Target, a GTP-binding protein from Candidatus Lokiarchaeota archaeon: MEKNKKILLMGLENAGKTSILLSLQKKTNLMSYYKLNPTKGVQIVNINDIHSDYVVWDFGGQAEYRQEYLKDFSKYLIGSDKLIFVIDVQATETYDLALDYFEKIVEFIEKENIQLEISIFLHKFDADIQLNPNLPLVREDIPNLKKKLVSKIPKTIPYKFFKTSIFTGFQKIPDY
Starting binder, a minibinder of 74 residues: GRRAYNFLRIEFPPVDDPRERIRIALSALGFDDLPVPARDEIRWDEDMGAPYARAGPFLAFLMSLSVVLIRRAD

Computed backbone of the complex, before any changes:
């Protein structure tokens, strides 16, 4: 049962995908909290230690790279076990573009009958937003976005939504 | 020694059981095959507000990178 799990990390540019990946790799840098260079093309990262064979494919989100993936999704998406689609919920002006990209990804997954699960990360749901549930972003924009996302997912594909964010903290665990 | 880490914060329904918090984070990331540490292997770091475990390098790594933020209605 040594199957490598292939996890797709996708979304628009500036959605925060690379900062999520850095958090999974134990990389520490205060600058990684604020800004990262755009990911160029697909970066493949092994999350591997004693017990795991997970491979994360981090897809650069800039339009030129998205257009490359769209020309030949089979090169990238076949054999995947998980899609993590990341949306910057604060960038409401990008919602339509994110929805369009998501739709094309899911249409390919359905067309090729790829057996995977979808996690949708409603990202940059920062602490101040969590503490203010009456914001129109929280009460209206995000629920409307979620309805539109769900409408694009066939009932045969399992999915869940997660509100996510990145923060920097300190850990007392020894450095060995 | 202390180290600065970036933590992935995941919000979901109120859950008091730290093992279930870890299970949800694993599921969100697609790491469903990883074992959840035993309850007595899980420590709580008050300074970073997150659990950690001395259960092999990968599980300790995973616990240090996932923080469950539970929004309570009451």

The structures and outcomes below are computed, and the effects on binding are best read as a prediction model's reasonable guesses, not as measurements.

The binder's first strand, residues 1 to 11, lies along a target strand running from about K163 to I173. Backbone hydrogen bonds join binder R3, Y5, F7, R9 and E11 to target Q171, G169, F167, S165 and K163, so the two strands run antiparallel. Beside this seam, binder L8 and L29 reach a greasy patch that includes target I20, L24 and F121. Binder F31, D33 and L34 sit in a loop near target K5, I7 and Y54, and binder P57 lies in another loop against target I50. The target's side of the site also carries many lysines, among them K5, K26, K163 and K172. Each round below changed the best design so far, called the parent sequence.

Round 1 combined L8K/L29I. In the parent sequence, L8 packed against target I20, T164 and I166 from the first strand, while L29, on the helix, touched target L24 and F121. The double mutant was predicted to bind far worse, and the parent sequence was kept. The model gave no reliable placement for either new side chain, so there are no new contacts to read. A likely reason is that lysine puts a charge where leucine had met mostly nonpolar neighbors, but the part played by L29I is unknown.

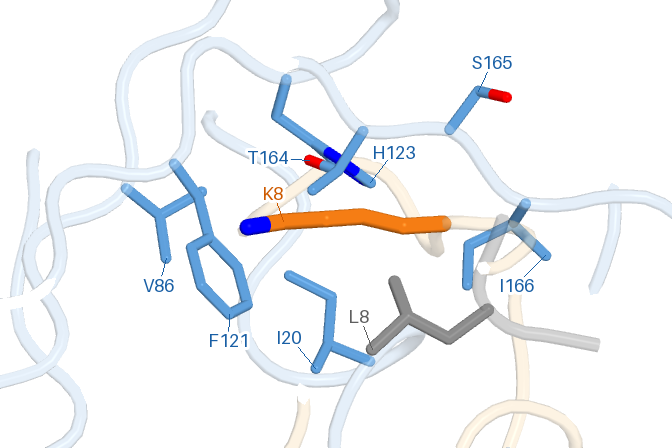
L8K, in orange, laid onto the earlier design's pose, with the old leucine in gray and target residues including I20, F121, T164 and I166 in blue. Throughout, dashed lines are the polar contacts of just the one model drawn; only those that persist from model to model count as bonds in the text.

Round 2 tested position 8 alone, with L8Y. The leucine's neighbors were again target I20, T164 and I166. This single mutation was also predicted to bind far worse, and the parent sequence did not change. Again the complex was not placed with confidence. Tyrosine is larger than leucine and carries a polar hydroxyl, either of which may have suited this nonpolar spot poorly.

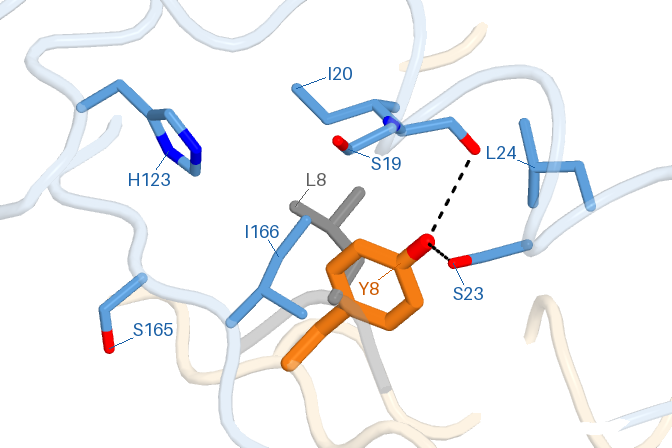
L8Y, with target residues including I20, L24, S165 and I166.

Round 3 joined F31V/V67L. F31, in the loop after the helix, packed on target I7 and Y54; V67, on the last strand, had no steady contact with the target. Predicted binding was about the same, so neither mutation was carried forward. V31 kept its contact with Y54 but lost I7, and L67 still touched nothing steadily. Valine is smaller than phenylalanine but still nonpolar, which may be why the loss cost little.

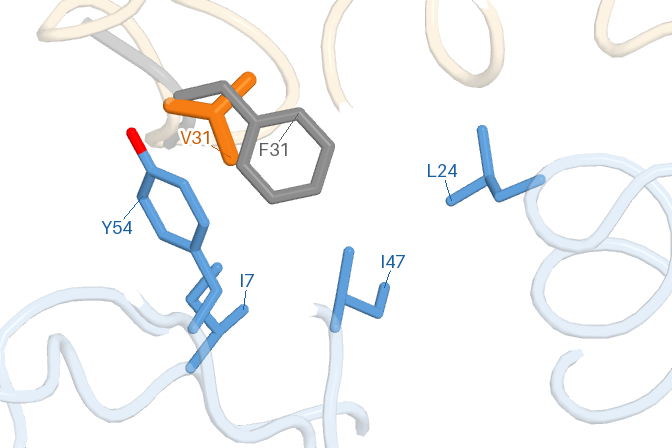
F31V, with target residues I7, L24, I47 and Y54.

Round 4 moved a hydroxyl between two residues of the first strand, with Y5F/F7Y. Y5 had packed on target K26 and Q171, and F7 on F167 and G169, each also pairing through its backbone. The pair was predicted to bind about as well as the parent sequence, which stayed in place. Both backbone pairings survived, F5 added a contact with I173, and Y7 gained a hydrogen bond to Q171. The shapes of the two side chains hardly changed, which fits the small effect.

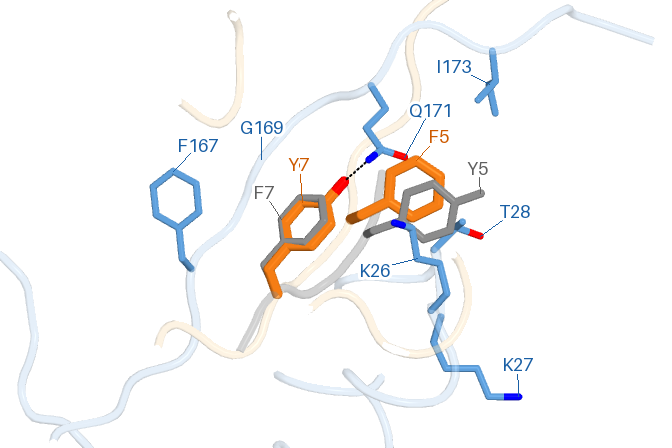
Y5F and F7Y, with target residues including K26, F167, G169, Q171 and I173.

Round 5 trimmed a single carbon with I10V. I10, near the end of the first strand, packed on target F162. The variant was predicted to bind worse and was set aside. Yet V10 still touched F162 and added T164, and binder R54 formed a salt bridge with target D175. The contacts do not explain the loss.

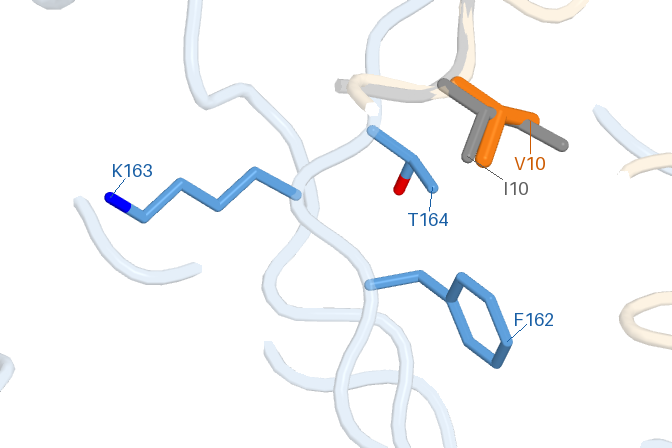
I10V, with target residues F162, K163 and T164.

Round 6 returned to position 67 with V67A, again replacing a valine that had no steady target contact. Predicted binding was about the same, and the parent sequence stood. A67 made no steady contact either. Elsewhere, binder R2 lost its packing on target K172, and Y5 exchanged Q171 for I173. A side chain that does not touch the target can plausibly be shortened at little cost.

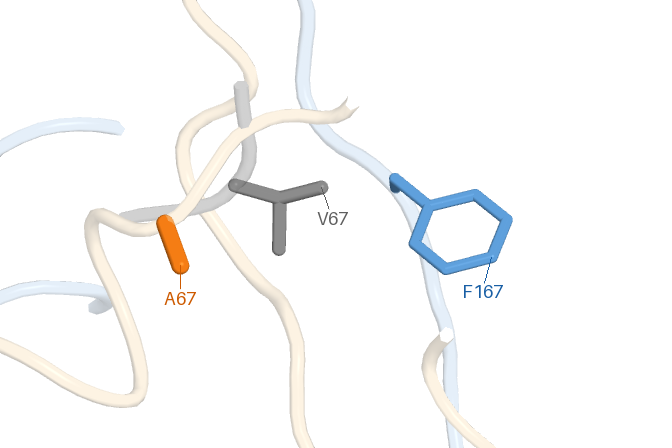
V67A, with target residue F167.

Round 7 changed two loops at once, with L34A/P57D. L34 had packed on target Y54, and P57 on target I50. The double mutant was predicted to bind far better and became the new parent sequence, carrying A34 and D57 forward. The binder shifted in its pose. A34 kept only slight contact with D49 and Y54, while D57 formed a salt bridge with K26, despite lying near the like-charged D49. Y5 and F7 now both reached I173, though E11 lost its salt bridge with K163. The new pairing of opposite charges may have helped, but the two mutations were not separated.

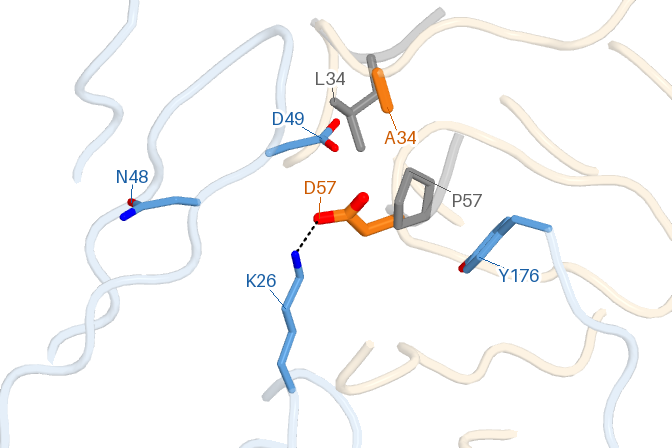
L34A and P57D, with the old binder laid onto the new pose and target residues K26, N48, D49 and Y176.

Round 8 made Y5V. In the new parent sequence, Y5 packed on target T28 and I173 while its backbone paired with G169. The mutation was predicted to bind better, so V5 joined A34 and D57 in the parent sequence. V5 kept the backbone pairing and packed on Q171 instead. At the strand's start, G1 gained backbone hydrogen bonds to I173 and D175, and R3 packed on I173. The smaller side chain may have made room for this closer pairing.

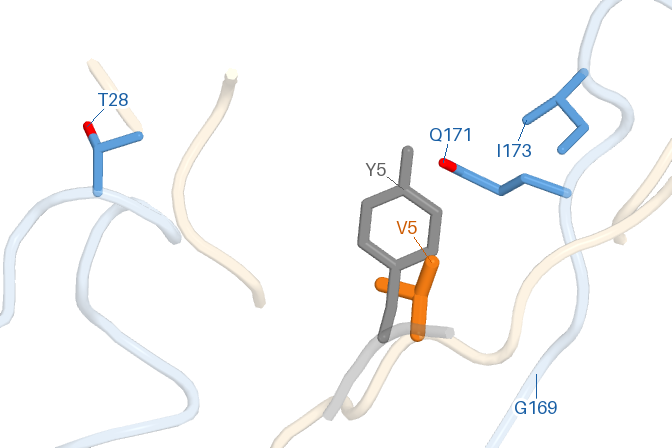
Y5V, with target residues T28, G169, Q171 and I173.

Round 9 paired L29M/D47Q. L29 packed on target L24 and F121, and the side chain of D47, in a loop, hydrogen-bonded to the backbone of K172. The result was predicted to bind about the same, and the parent sequence was retained. M29 spread across I20, L24, I84 and F121, whereas Q47 lost the hydrogen bond and only grazed F170, Q171 and K172. The extra nonpolar contact may have offset the lost bond.

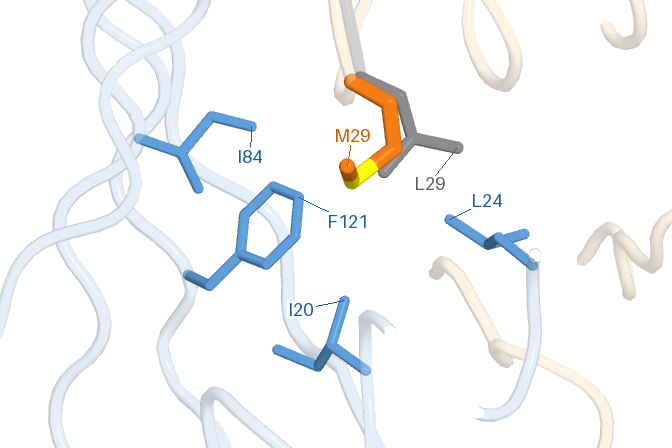
L29M, with target residues I20, L24, I84 and F121.

Round 10 tried A34Y/F58L. A34 made only slight contact with target Y54, while F58, on the fourth strand, packed on target L24 and I47. The pair was predicted to bind far worse and was not kept. This came despite a busy new Y34, which packed on D49, H51, S52 and Y54 and hydrogen-bonded to D49. L58 held I47 but lost L24. That smaller nonpolar contact may have mattered, though this round cannot divide the loss between the two mutations.

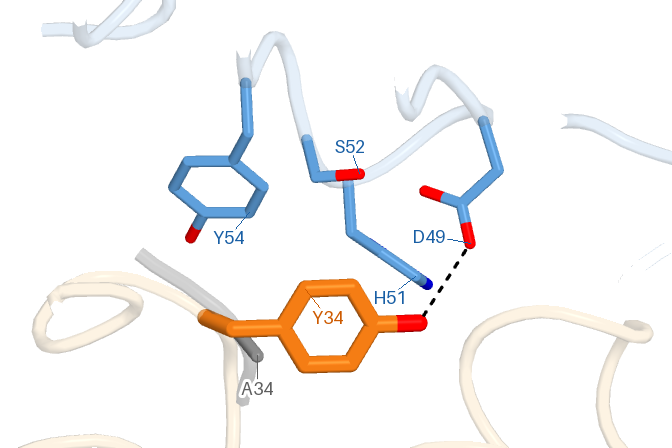
A34Y, with target residues D49, H51, S52 and Y54.

Round 11 tested F7Y by itself. F7 paired with target F167 through its backbone and packed on F167 and G169. The mutation was predicted to bind worse, leaving the parent sequence as it was. Y7 kept those contacts and gained packing and a hydrogen bond with Q171, but G1 lost both of its backbone bonds, to I173 and D175. The added polar contact apparently did not repay what was lost at the strand's start.

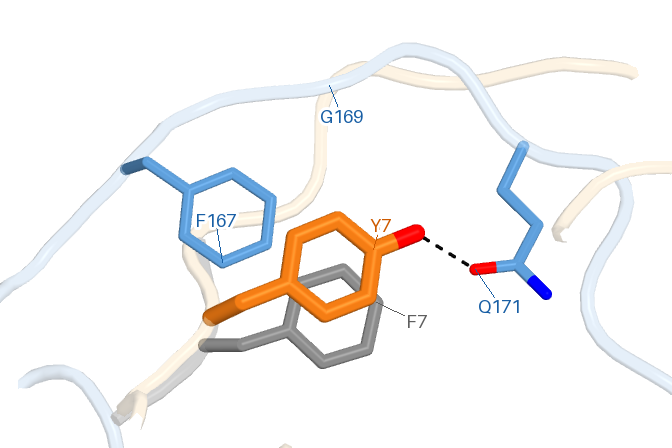
F7Y, with target residues F167, G169 and Q171.

Round 12 combined R3E/L8F. R3 paired with target Q171 through its backbone and packed on I173; L8 now packed on I20. Predicted binding was about the same, so the parent sequence remained. E3 kept both contacts and added a salt bridge with K27, while F8 touched I20, F121 and T164. Phenylalanine is bulky but lacks tyrosine's hydroxyl, which may be why it was tolerated here, although L8Y had been tried in a different parent sequence.

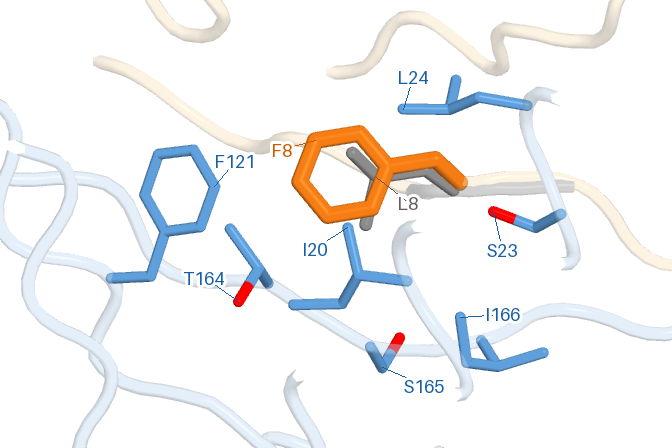
L8F, with target residues including I20, L24, F121, T164 and I166.

Round 13 made F58V, at the phenylalanine that packed on target L24 and I47. The variant was predicted to bind far worse and was dropped. V58 had no steady contact with the target, and G1 lost its bond to D175, G30 its backbone bond to K5, and L69 its packing on F167. Valine is probably too small to fill the place of the aromatic ring.

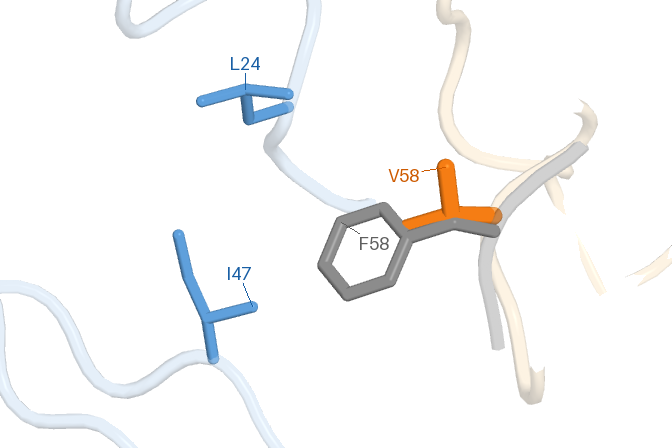
F58V, with target residues L24 and I47.

Round 14 joined G1M/M48Q. G1 made backbone hydrogen bonds to target I173 and D175, and M48, in a loop, lightly touched F167. Together the mutations were predicted to bind worse, and the parent sequence was unchanged. M1 only brushed Q171 and K172. Q48 gained a hydrogen bond to Q171, but D47 lost its bond to the backbone of K172. The larger residue at position 1 may have disturbed the strand's pairing, though M48Q could also have contributed.

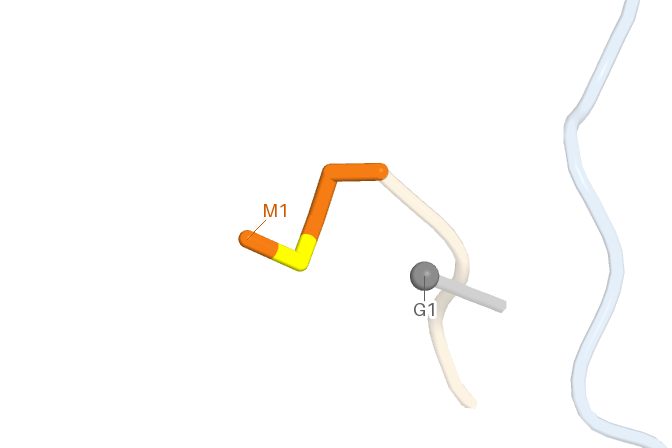
G1M, with the old binder laid onto the new pose; no target residue is close enough to be drawn.

Round 15 made R72Q on the last strand. R72 packed on target L24, Q25 and K26 and hydrogen-bonded to the backbone of N48, although its charge lay near that of K26. The mutation was predicted to bind worse and was not adopted. Q72 had only faint contact with K26 and Q171, and the bond to N48 was gone. Glutamine is shorter, so it probably could not replace arginine's reach, even with the like charges separated.

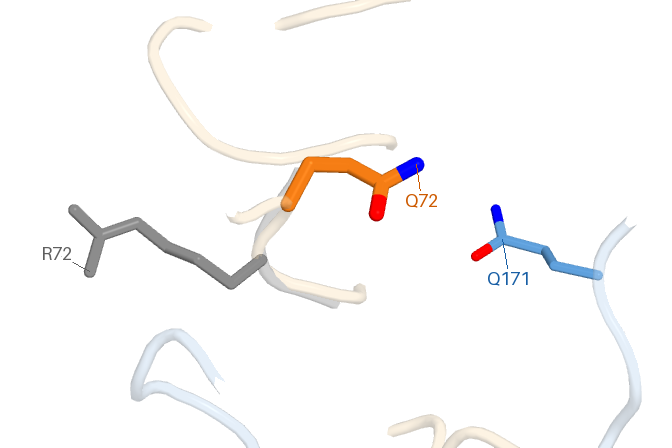
R72Q, with the old binder laid onto the new pose and target residue Q171.

Round 16 combined V5F/I24V. V5 paired with target G169 through its backbone and packed on Q171, while I24, on the helix, packed on F162. The double mutant was predicted to bind worse, so V5 and I24 stayed. F5 kept the backbone pairing and moved its packing to I173, but G1 lost both backbone bonds and V24 barely met F162. Bulk at position 5 may again have hindered the strand's start, though I24V may share the blame.

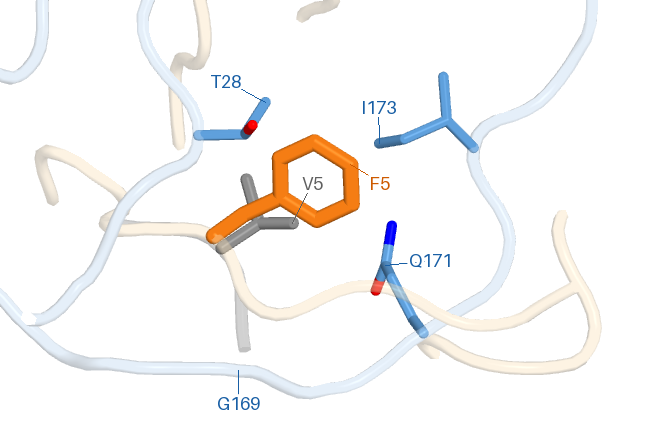
V5F, with target residues T28, G169, Q171 and I173.

The best design overall was therefore the parent sequence from round 8, which carries Y5V, L34A and P57D and was predicted to bind far better than the start: GRRAVNFLRIEFPPVDDPRERIRIALSALGFDDAPVPARDEIRWDEDMGAPYARAGDFLAFLMSLSVVLIRRAD

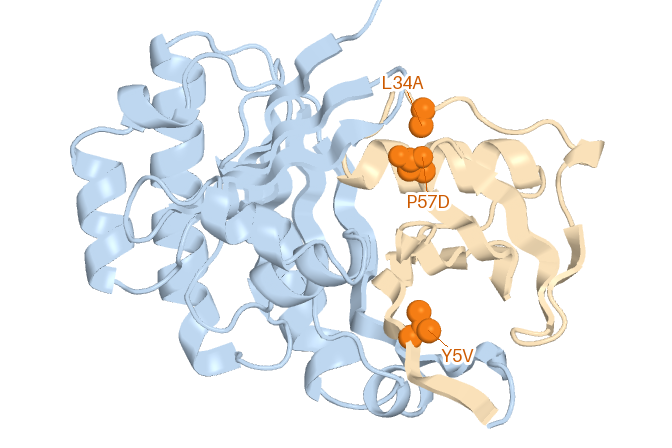
The whole final complex, with the target in pale blue, the binder in pale orange, and the side chains that differ from the start as orange spheres.

For this target, the predictions favor a binder whose first strand pairs along target residues K163 to I173. Position 5 seems best small and nonpolar, as valine, and position 1 best left as glycine, though its replacement was tested only alongside M48Q. Position 7 favors phenylalanine over tyrosine in the later parent sequence, and position 10 isoleucine over valine. Position 8 wants a nonpolar side chain: leucine served well and phenylalanine was tolerated alongside R3E, while tyrosine failed and so did lysine, the latter together with L29I.

Around the strand, position 58 calls for phenylalanine to fill the space by target L24 and I47, and position 72 for arginine's long reach to target N48. Leucine suits position 29, with methionine acceptable beside D47Q. Alanine at 34 and aspartate at 57 are favored as a pair; the salt bridge from D57 to target K26 is a possible reason, but it is not among the steady contacts of the final design. Position 67 matters little. What to avoid is polar or charged groups in the greasy patch, shortened side chains at 58 and 72, and new contacts bought at the expense of the first strand's pairing.